The target is the Halobacterial output domain-containing protein.

Target sequence: MSDNDIVGEVIEAIAQSDNMDASEVDFILADYIDPVVLEKLENMDDGIWEFTFRVSDHQVRLTHGGTIFIDGMKYKACSGKQK

Starting antibody Fv, with its heavy (H:) and light (L:) chains each numbered sequentially: VH: QVQLVQSGAEVKKPGSSVKVSCKASGGTISIDYIHWVRQAPGQGLEWMGGIVASIDVIDYNQRFKGRVTITADESTSTAYMELSSLRSEDTAVYYCARLAKPDSDGEIRDYWGQGTLVTVSS VL: DIVMTQTPLSLSVTPGQPASISCRSSQSLFKKYFGNLLHWYLQKPGQSPQLLIYFVSNRYSGVPDRFSGSGSGTDFTLKISRVEAEDVGVYYCMQVVQSPYTFGQGTKLEIK

In silico complex, binder last:
Amino acid sequence: MSDNDIVGEVIEAIAQSDNMDASEVDFILADYIDPVVLEKLENMDDGIWEFTFRVSDHQVRLTHGGTIFIDGMKYKACSGKQK
Amino acid sequence: QVQLVQSGAEVKKPGSSVKVSCKASGGTISIDYIHWVRQAPGQGLEWMGGIVASIDVIDYNQRFKGRVTITADESTSTAYMELSSLRSEDTAVYYCARLAKPDSDGEIRDYWGQGTLVTVSS
Amino acid sequence: DIVMTQTPLSLSVTPGQPASISCRSSQSLFKKYFGNLLHWYLQKPGQSPQLLIYFVSNRYSGVPDRFSGSGSGTDFTLKISRVEAEDVGVYYCMQVVQSPYTFGQGTKLEIK
Repeated sequence: MSDNDIVGEVIEAIAQSDNMDASEVDFILADYIDPVVLEKLENMDDGIWEFTFRVSDHQVRLTHGGTIFIDGMKYKACSGKQK
Repeated sequence: QVQLVQSGAEVKKPGSSVKVSCKASGGTISIDYIHWVRQAPGQGLEWMGGIVASIDVIDYNQRFKGRVTITADESTSTAYMELSSLRSEDTAVYYCARLAKPDSDGEIRDYWGQGTLVTVSS
Repeated sequence: DIVMTQTPLSLSVTPGQPASISCRSSQSLFKKYFGNLLHWYLQKPGQSPQLLIYFVSNRYSGVPDRFSGSGSGTDFTLKISRVEAEDVGVYYCMQVVQSPYTFGQGTKLEIK
């Protein structure tokens, strides 16, 4: 369960967009987004929302369904992510 | 460039409510986490809660036991904090703040409103 | 809640002398991918708090280089290498790791 948290998925999505491993990213996420905001979004069970913010030179868009877009491109996570 | 401008000082009776506004001048609060912090006379700083307006994400300090309500109006770039069932110990200066984050030019900026004195007296 | 404890609570310093303020947290302020999430503020008399140091050691724009921050985990320090008259006020550390966000009690700095 915890291996699919929103923070890890954002890092993975950016790394994928840059053709890097997540361990190779060179940004500090705290410069761009508060962890409390991401944690609150992750725990929202209902409602329709999307939230856009920048990380480094990327635009990140999160949606209520768990879909992540990096610079307008849908991040392809594991299929069947519903837990 | 961005300023957080708060509503003016208020004098209130015990048991009433106060609503303080915080308007972002020269910017928007839509995606920013806007915090509310108070300071009683001669005392330290106490975080009350905050909001991200665009997605209505709200976080409250449970010490206020549901007496605080935080809202925002994106169309006017204004956040609000309402404190109900006022007591004399709620006499304080109330601040809004946007804590250290990049502006559009990439520079880290930290903004605080000028503060709103709320005096609760019989 | 994360309790932030500052020492000393009051400091009287001769101009030109150094000053050091300690901030200790009841829990680690480190968060993976975010680093150590601690800020230092100065509140001059009659003013709003103003940021001095963000994320432990980064000087905010316009803050003189005689201010420095250090630490990790639960122990953090703000140092002023040579105190000047304009440094008078109350210094606060603040954690932004988790809700509720919390401040230290404040350290009042005065000129002797």

Every structure and binding outcome described here is computed rather than measured.

## Candidate 1: L:Y101I

Relative to the starting sequence, L:Y101I is predicted to weaken binding. L:Tyr101, in CDR-L3, rests against the target's helical Val36, whereas the isoleucine variant cannot be placed reliably. Hydrophobicity alone is apparently no substitute for tyrosine, which stays.

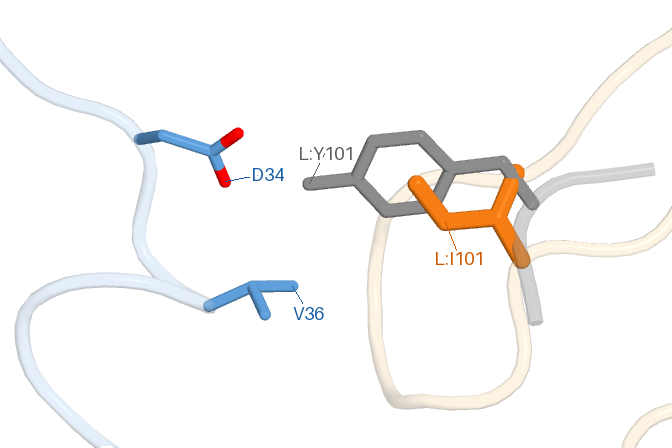
L:Y101I near target Asp34 and Val36, with the old side chain gray, the new one orange and target residues blue. These views use one predicted model apiece and draw its polar contacts as dashes; a bond that most other predictions lack is treated as absent in the text.

## Candidate 2: L:Y33H and L:S99R

With L:Y33H and L:S99R, the antibody is expected to bind less tightly. In CDR-L1, L:Tyr33 covers target Val7 and Ile11 and shares a backbone hydrogen bond with Leu29. L:Ser99, in CDR-L3, only grazes target Val36. The variant's pose is uncertain, and neither edit can be blamed alone. Both are dropped.

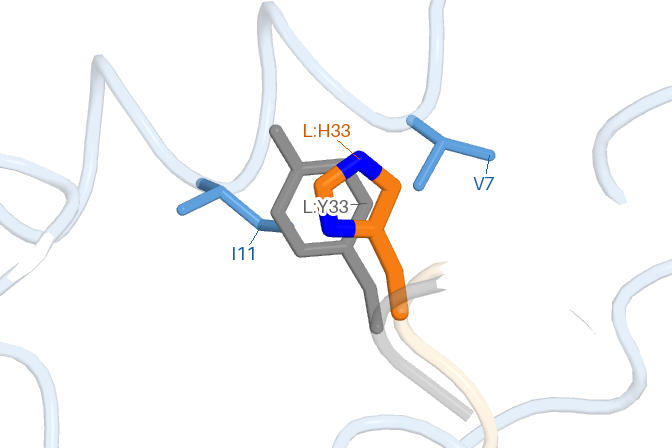
L:Y33H beside target Val7 and Ile11.

## Candidate 3: H:V57L

When H:V57L is introduced, the modelled complex is tighter. Valine at this CDR-H2 position meets only target Lys40, while leucine also reaches Leu41 and Met44. Its extra carbon probably lets it cover more nonpolar surface at the end of the target helix. This candidate becomes the parent sequence.

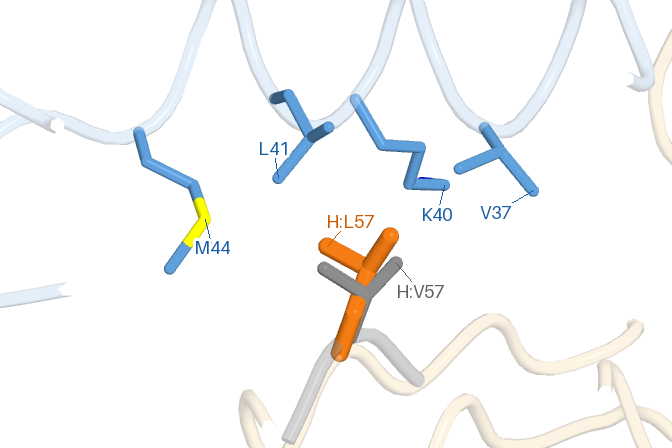
H:V57L with target Val37, Lys40, Leu41 and Met44.

## Candidate 4: L:L37Y and L:S99I

Predicted engagement of the target falls sharply with L:L37Y and L:S99I. L:Leu37 of CDR-L1 lies against target Pro35, and L:Ser99 sits at the edge of target Val36. Larger side chains may crowd this helix, but no dependable pose confirms that, and the two effects cannot be separated. The parent sequence stands.

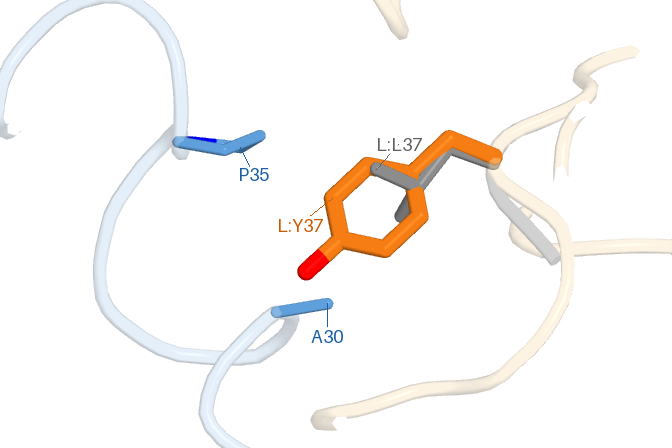
L:L37Y, overlaid on the parent sequence's pose, near target Ala30 and Pro35.

## Candidate 5: L:F34M

Once L:F34M is in the sequence, computed affinity is lower. L:Phe34, in CDR-L1, nestles among target Val7, Leu29, Ala30, Ile33 and Pro35. Methionine keeps these contacts except Ile33, and neighbouring L:Tyr33 picks up target Gly8. A flexible chain seems to fill this hydrophobic site less well than a flat ring, so phenylalanine stays.

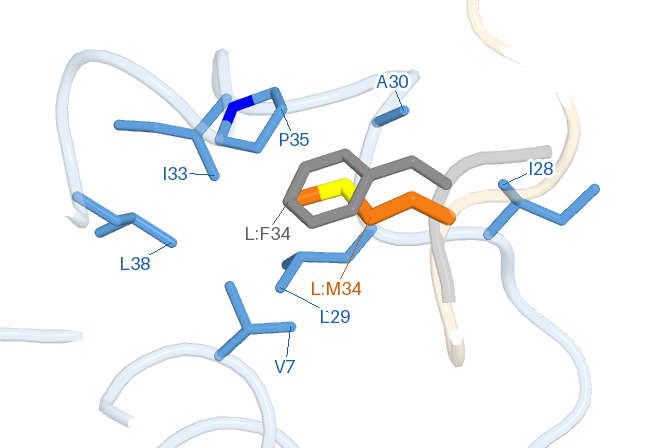
L:F34M among target Val7, Leu29, Ala30, Ile33 and Pro35.

## Candidate 6: L:F34W

For L:F34W, predicted binding deteriorates greatly against the parent sequence. Phenylalanine's well-defined seat between target Val7 and Pro35 gives way to an uncertain pose. Tryptophan is also aromatic, but its double ring may be too bulky here. The edit is discarded.

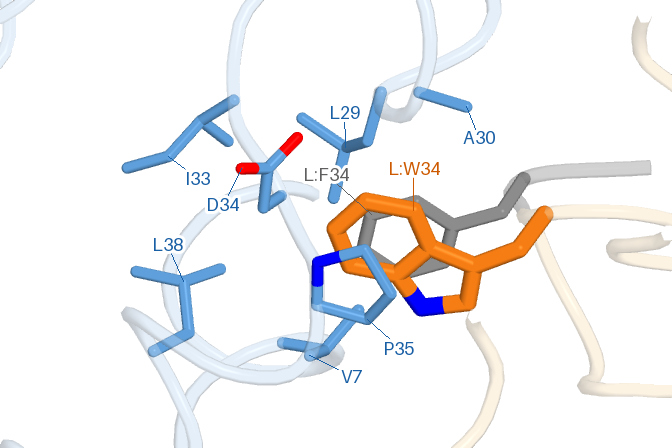
L:F34W with target Val7, Leu29, Ile33, Pro35 and Leu38.

## Candidate 7: L:F34Y

With L:F34Y, the antibody is expected to hold the target less tightly. Tyrosine keeps most of phenylalanine's partners but trades target Ile33 for Asp34. Next door, L:Tyr33 gains target Gly8 and loses its backbone hydrogen bond to Leu29. The added hydroxyl plausibly shifts the loop within a largely nonpolar site. The parent sequence is kept.

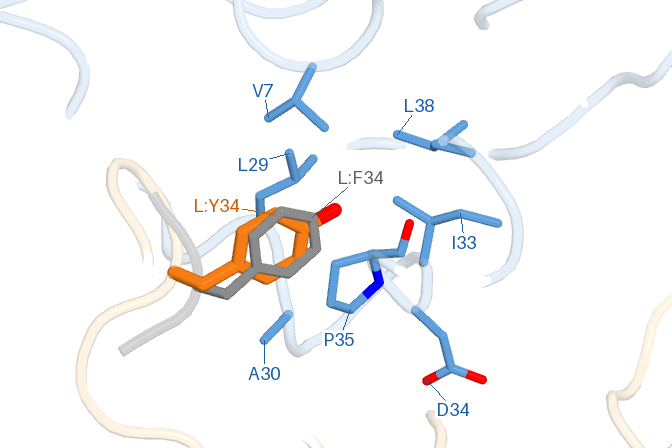
L:F34Y beside target Val7, Leu29, Ile33, Asp34 and Pro35.

## Candidate 8: L:F34A

Introducing L:F34A gives a weaker predicted complex. The variant has no trustworthy placement, but a methyl group is unlikely to span target Val7, Leu29 and Ile33 as the ring does. Alanine is not carried forward.

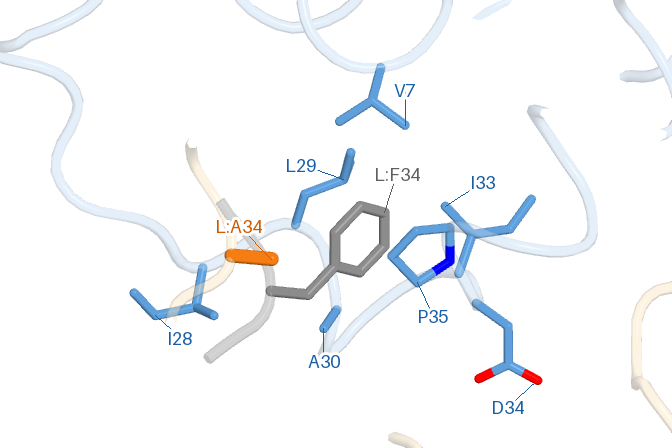
L:F34A with target Val7, Leu29, Ala30, Ile33 and Pro35.

## Candidate 9: L:V97T

L:V97T leaves computed target engagement comparable to that of the parent sequence. Valine and the similarly shaped threonine both merely brush target Pro35 and Val36 from CDR-L3, which may be why added polarity matters little. With no clear gain, valine stays.

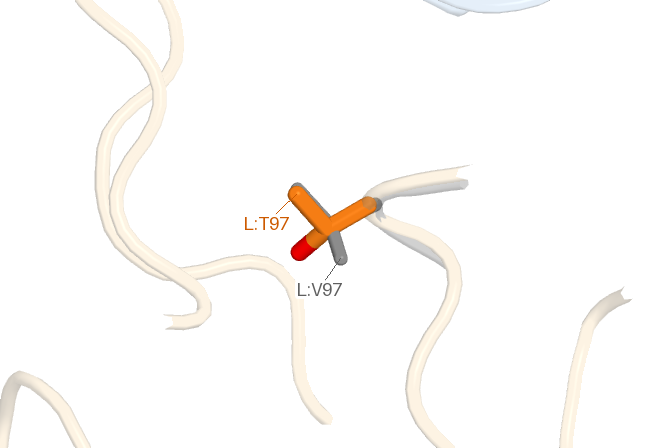
L:V97T, with no target residue close enough to draw.

## Candidate 10: H:I58W

Once H:I58W is in place, predicted affinity is about unchanged. Both residues at this CDR-H2 position hardly reach target Lys40. Elsewhere, H:Ile51 gains contact with target Val36 and Val37, a reminder that extra contacts need not improve a design. The edit is left out.

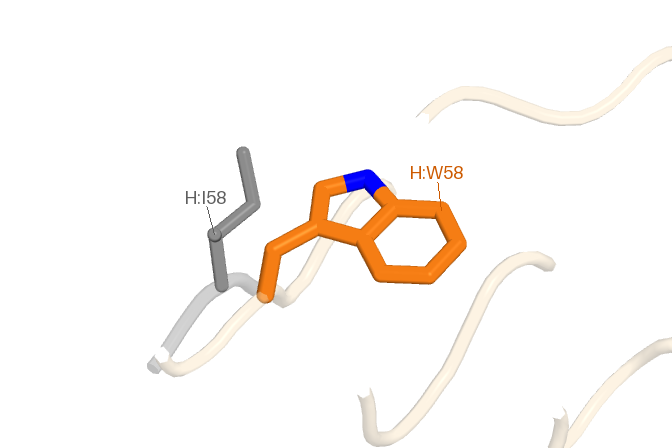
H:I58W, with no target residue within drawing range.

## Candidate 11: L:F34V

Relative to the parent sequence, L:F34V makes modelled binding much worse. No reliable pose replaces phenylalanine's fit against the target's hydrophobic patch. Since the smaller alanine costs less, lost volume cannot be the whole explanation, and valine's branching near the backbone may also be awkward. Phenylalanine is retained.

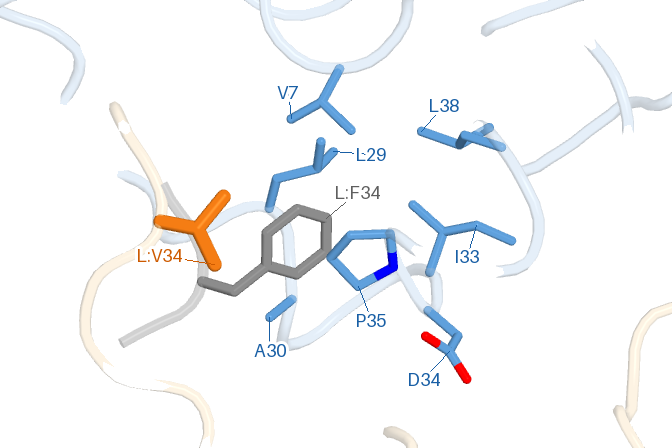
L:F34V among target Val7, Leu29, Ala30, Ile33 and Pro35.

## Candidate 12: H:L57H

With H:L57H, the antibody is expected to bind far less tightly. H:Leu57 lies along target Lys40, Leu41 and Met44, while the histidine variant's placement is unresolved. A rigid, polar ring probably suits this surface less than either valine or leucine. Leucine remains.

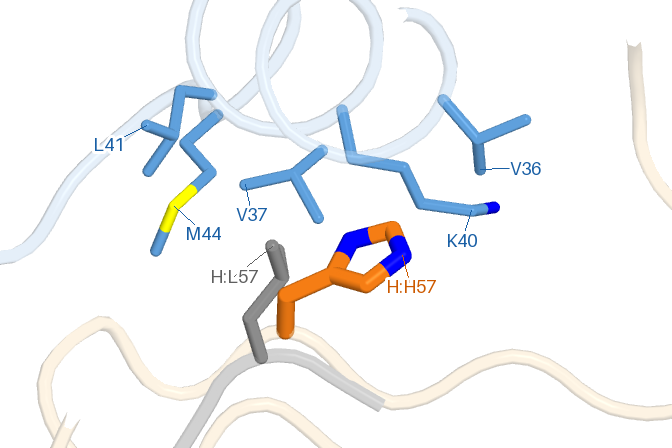
H:L57H, overlaid on the parent sequence's pose, near target Lys40, Leu41 and Met44.

## Candidate 13: H:I31N and L:F55L

When H:I31N and L:F55L are introduced together, the predicted complex is tighter. In CDR-H1, asparagine touches the target's strand residue Phe51, just as isoleucine does. In CDR-L2, leucine keeps phenylalanine's contact with target Ala30 and adds Asp31, which H:Pro102 no longer touches. These contacts do not clearly explain the gain, and neither edit can take sole credit. Both enter the parent sequence.

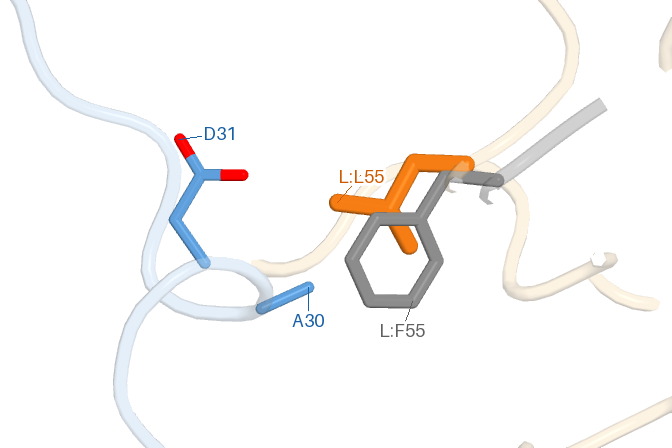
L:F55L beside target Ala30 and Asp31.

## Candidate 14: H:V52T

The computed effect of H:V52T is a large drop in target engagement. H:Val52 of CDR-H2 presses on target Phe51, whereas threonine only skims Phe51 and Val37. H:Asp59 also stops packing against target Lys40, and L:Tyr101 loses its contact with target Val36 and a hydrogen bond to Asp34. A new hydrogen bond from H:Asn31 to the backbone of target Thr52 does not compensate. Swapping a methyl for a hydroxyl at this nonpolar spot appears to unsettle the wider interface, so valine stays.

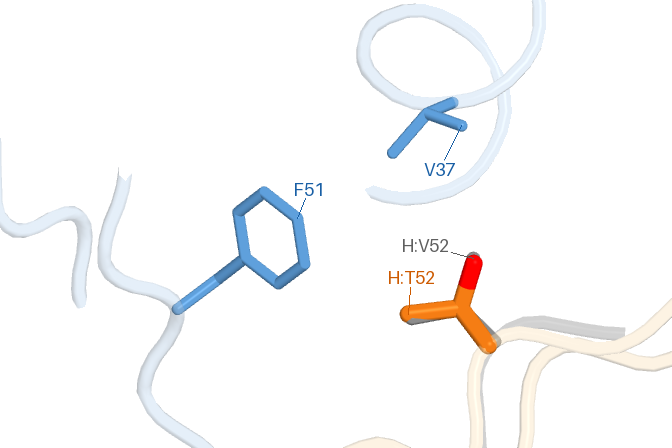
H:V52T with target Val37 and Phe51.

## Candidate 15: H:P102R

Once H:P102R is in the sequence, predicted affinity is much higher. Proline at this CDR-H3 position touches only target Tyr32. Arginine keeps that contact, lies against target Asp31 and forms a salt bridge with it. Its backbone also hydrogen-bonds to the backbone of target Asp31 and to target Arg54. Elsewhere, L:Tyr33 gains target Gly8, L:Phe34 gains target Asp34, and L:Leu55 releases target Asp31.

The benefit probably combines a complementary charge with a freer backbone, since proline restricts the loop and has no amide hydrogen to donate. The edit is kept.

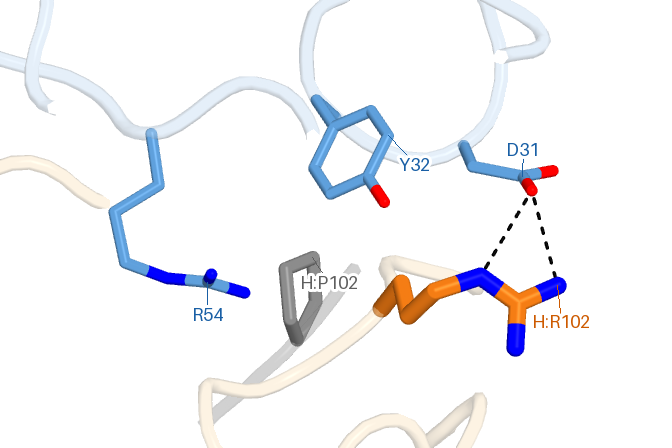
H:P102R with target Asp31, Tyr32 and Arg54.

## What the predictions favor

The best design carries H:I31N, H:V57L, H:P102R and L:F55L. Its interface is confidently modelled, and it is predicted to bind far better than the start.

Final sequence: VH: QVQLVQSGAEVKKPGSSVKVSCKASGGTISNDYIHWVRQAPGQGLEWMGGIVASIDLIDYNQRFKGRVTITADESTSTAYMELSSLRSEDTAVYYCARLAKRDSDGEIRDYWGQGTLVTVSS VL: DIVMTQTPLSLSVTPGQPASISCRSSQSLFKKYFGNLLHWYLQKPGQSPQLLIYLVSNRYSGVPDRFSGSGSGTDFTLKISRVEAEDVGVYYCMQVVQSPYTFGQGTKLEIK

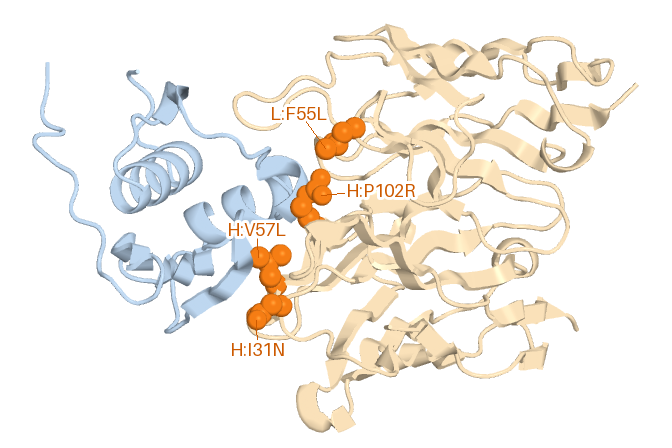
The final complex, with the target pale blue, the binder pale orange and side chains that differ from the start as orange spheres.

The predictions favor closely fitted nonpolar side chains over the target's hydrophobic surfaces. On the light chain, that means L:Phe34 among target Val7, Leu29, Ile33 and Pro35, and L:Tyr101 on target Val36 with a hydrogen bond to Asp34. L:Tyr33 and L:Leu37 also seem worth keeping, though they are tested only in paired edits. On the heavy chain, H:Val52 suits target Val37 and Phe51, and H:Leu57 suits target Lys40 and Leu41. H:Asn31 and L:Leu55 are favored as a pair.

Around these contacts, the models favor opposite charges, most clearly H:Arg102 against target Asp31. Further salt bridges, untested by edits, join H:Lys101, H:Asp59, L:Lys31 and L:Lys32 to target Asp34, Lys40, Glu39 and Asp3, respectively.

The predictions argue against polar replacements for H:Val52 or H:Leu57, isoleucine in place of L:Tyr101, and changes to the size or shape of L:Phe34. The edits at the fringe positions L:Val97 and H:Ile58 offer no expected gain.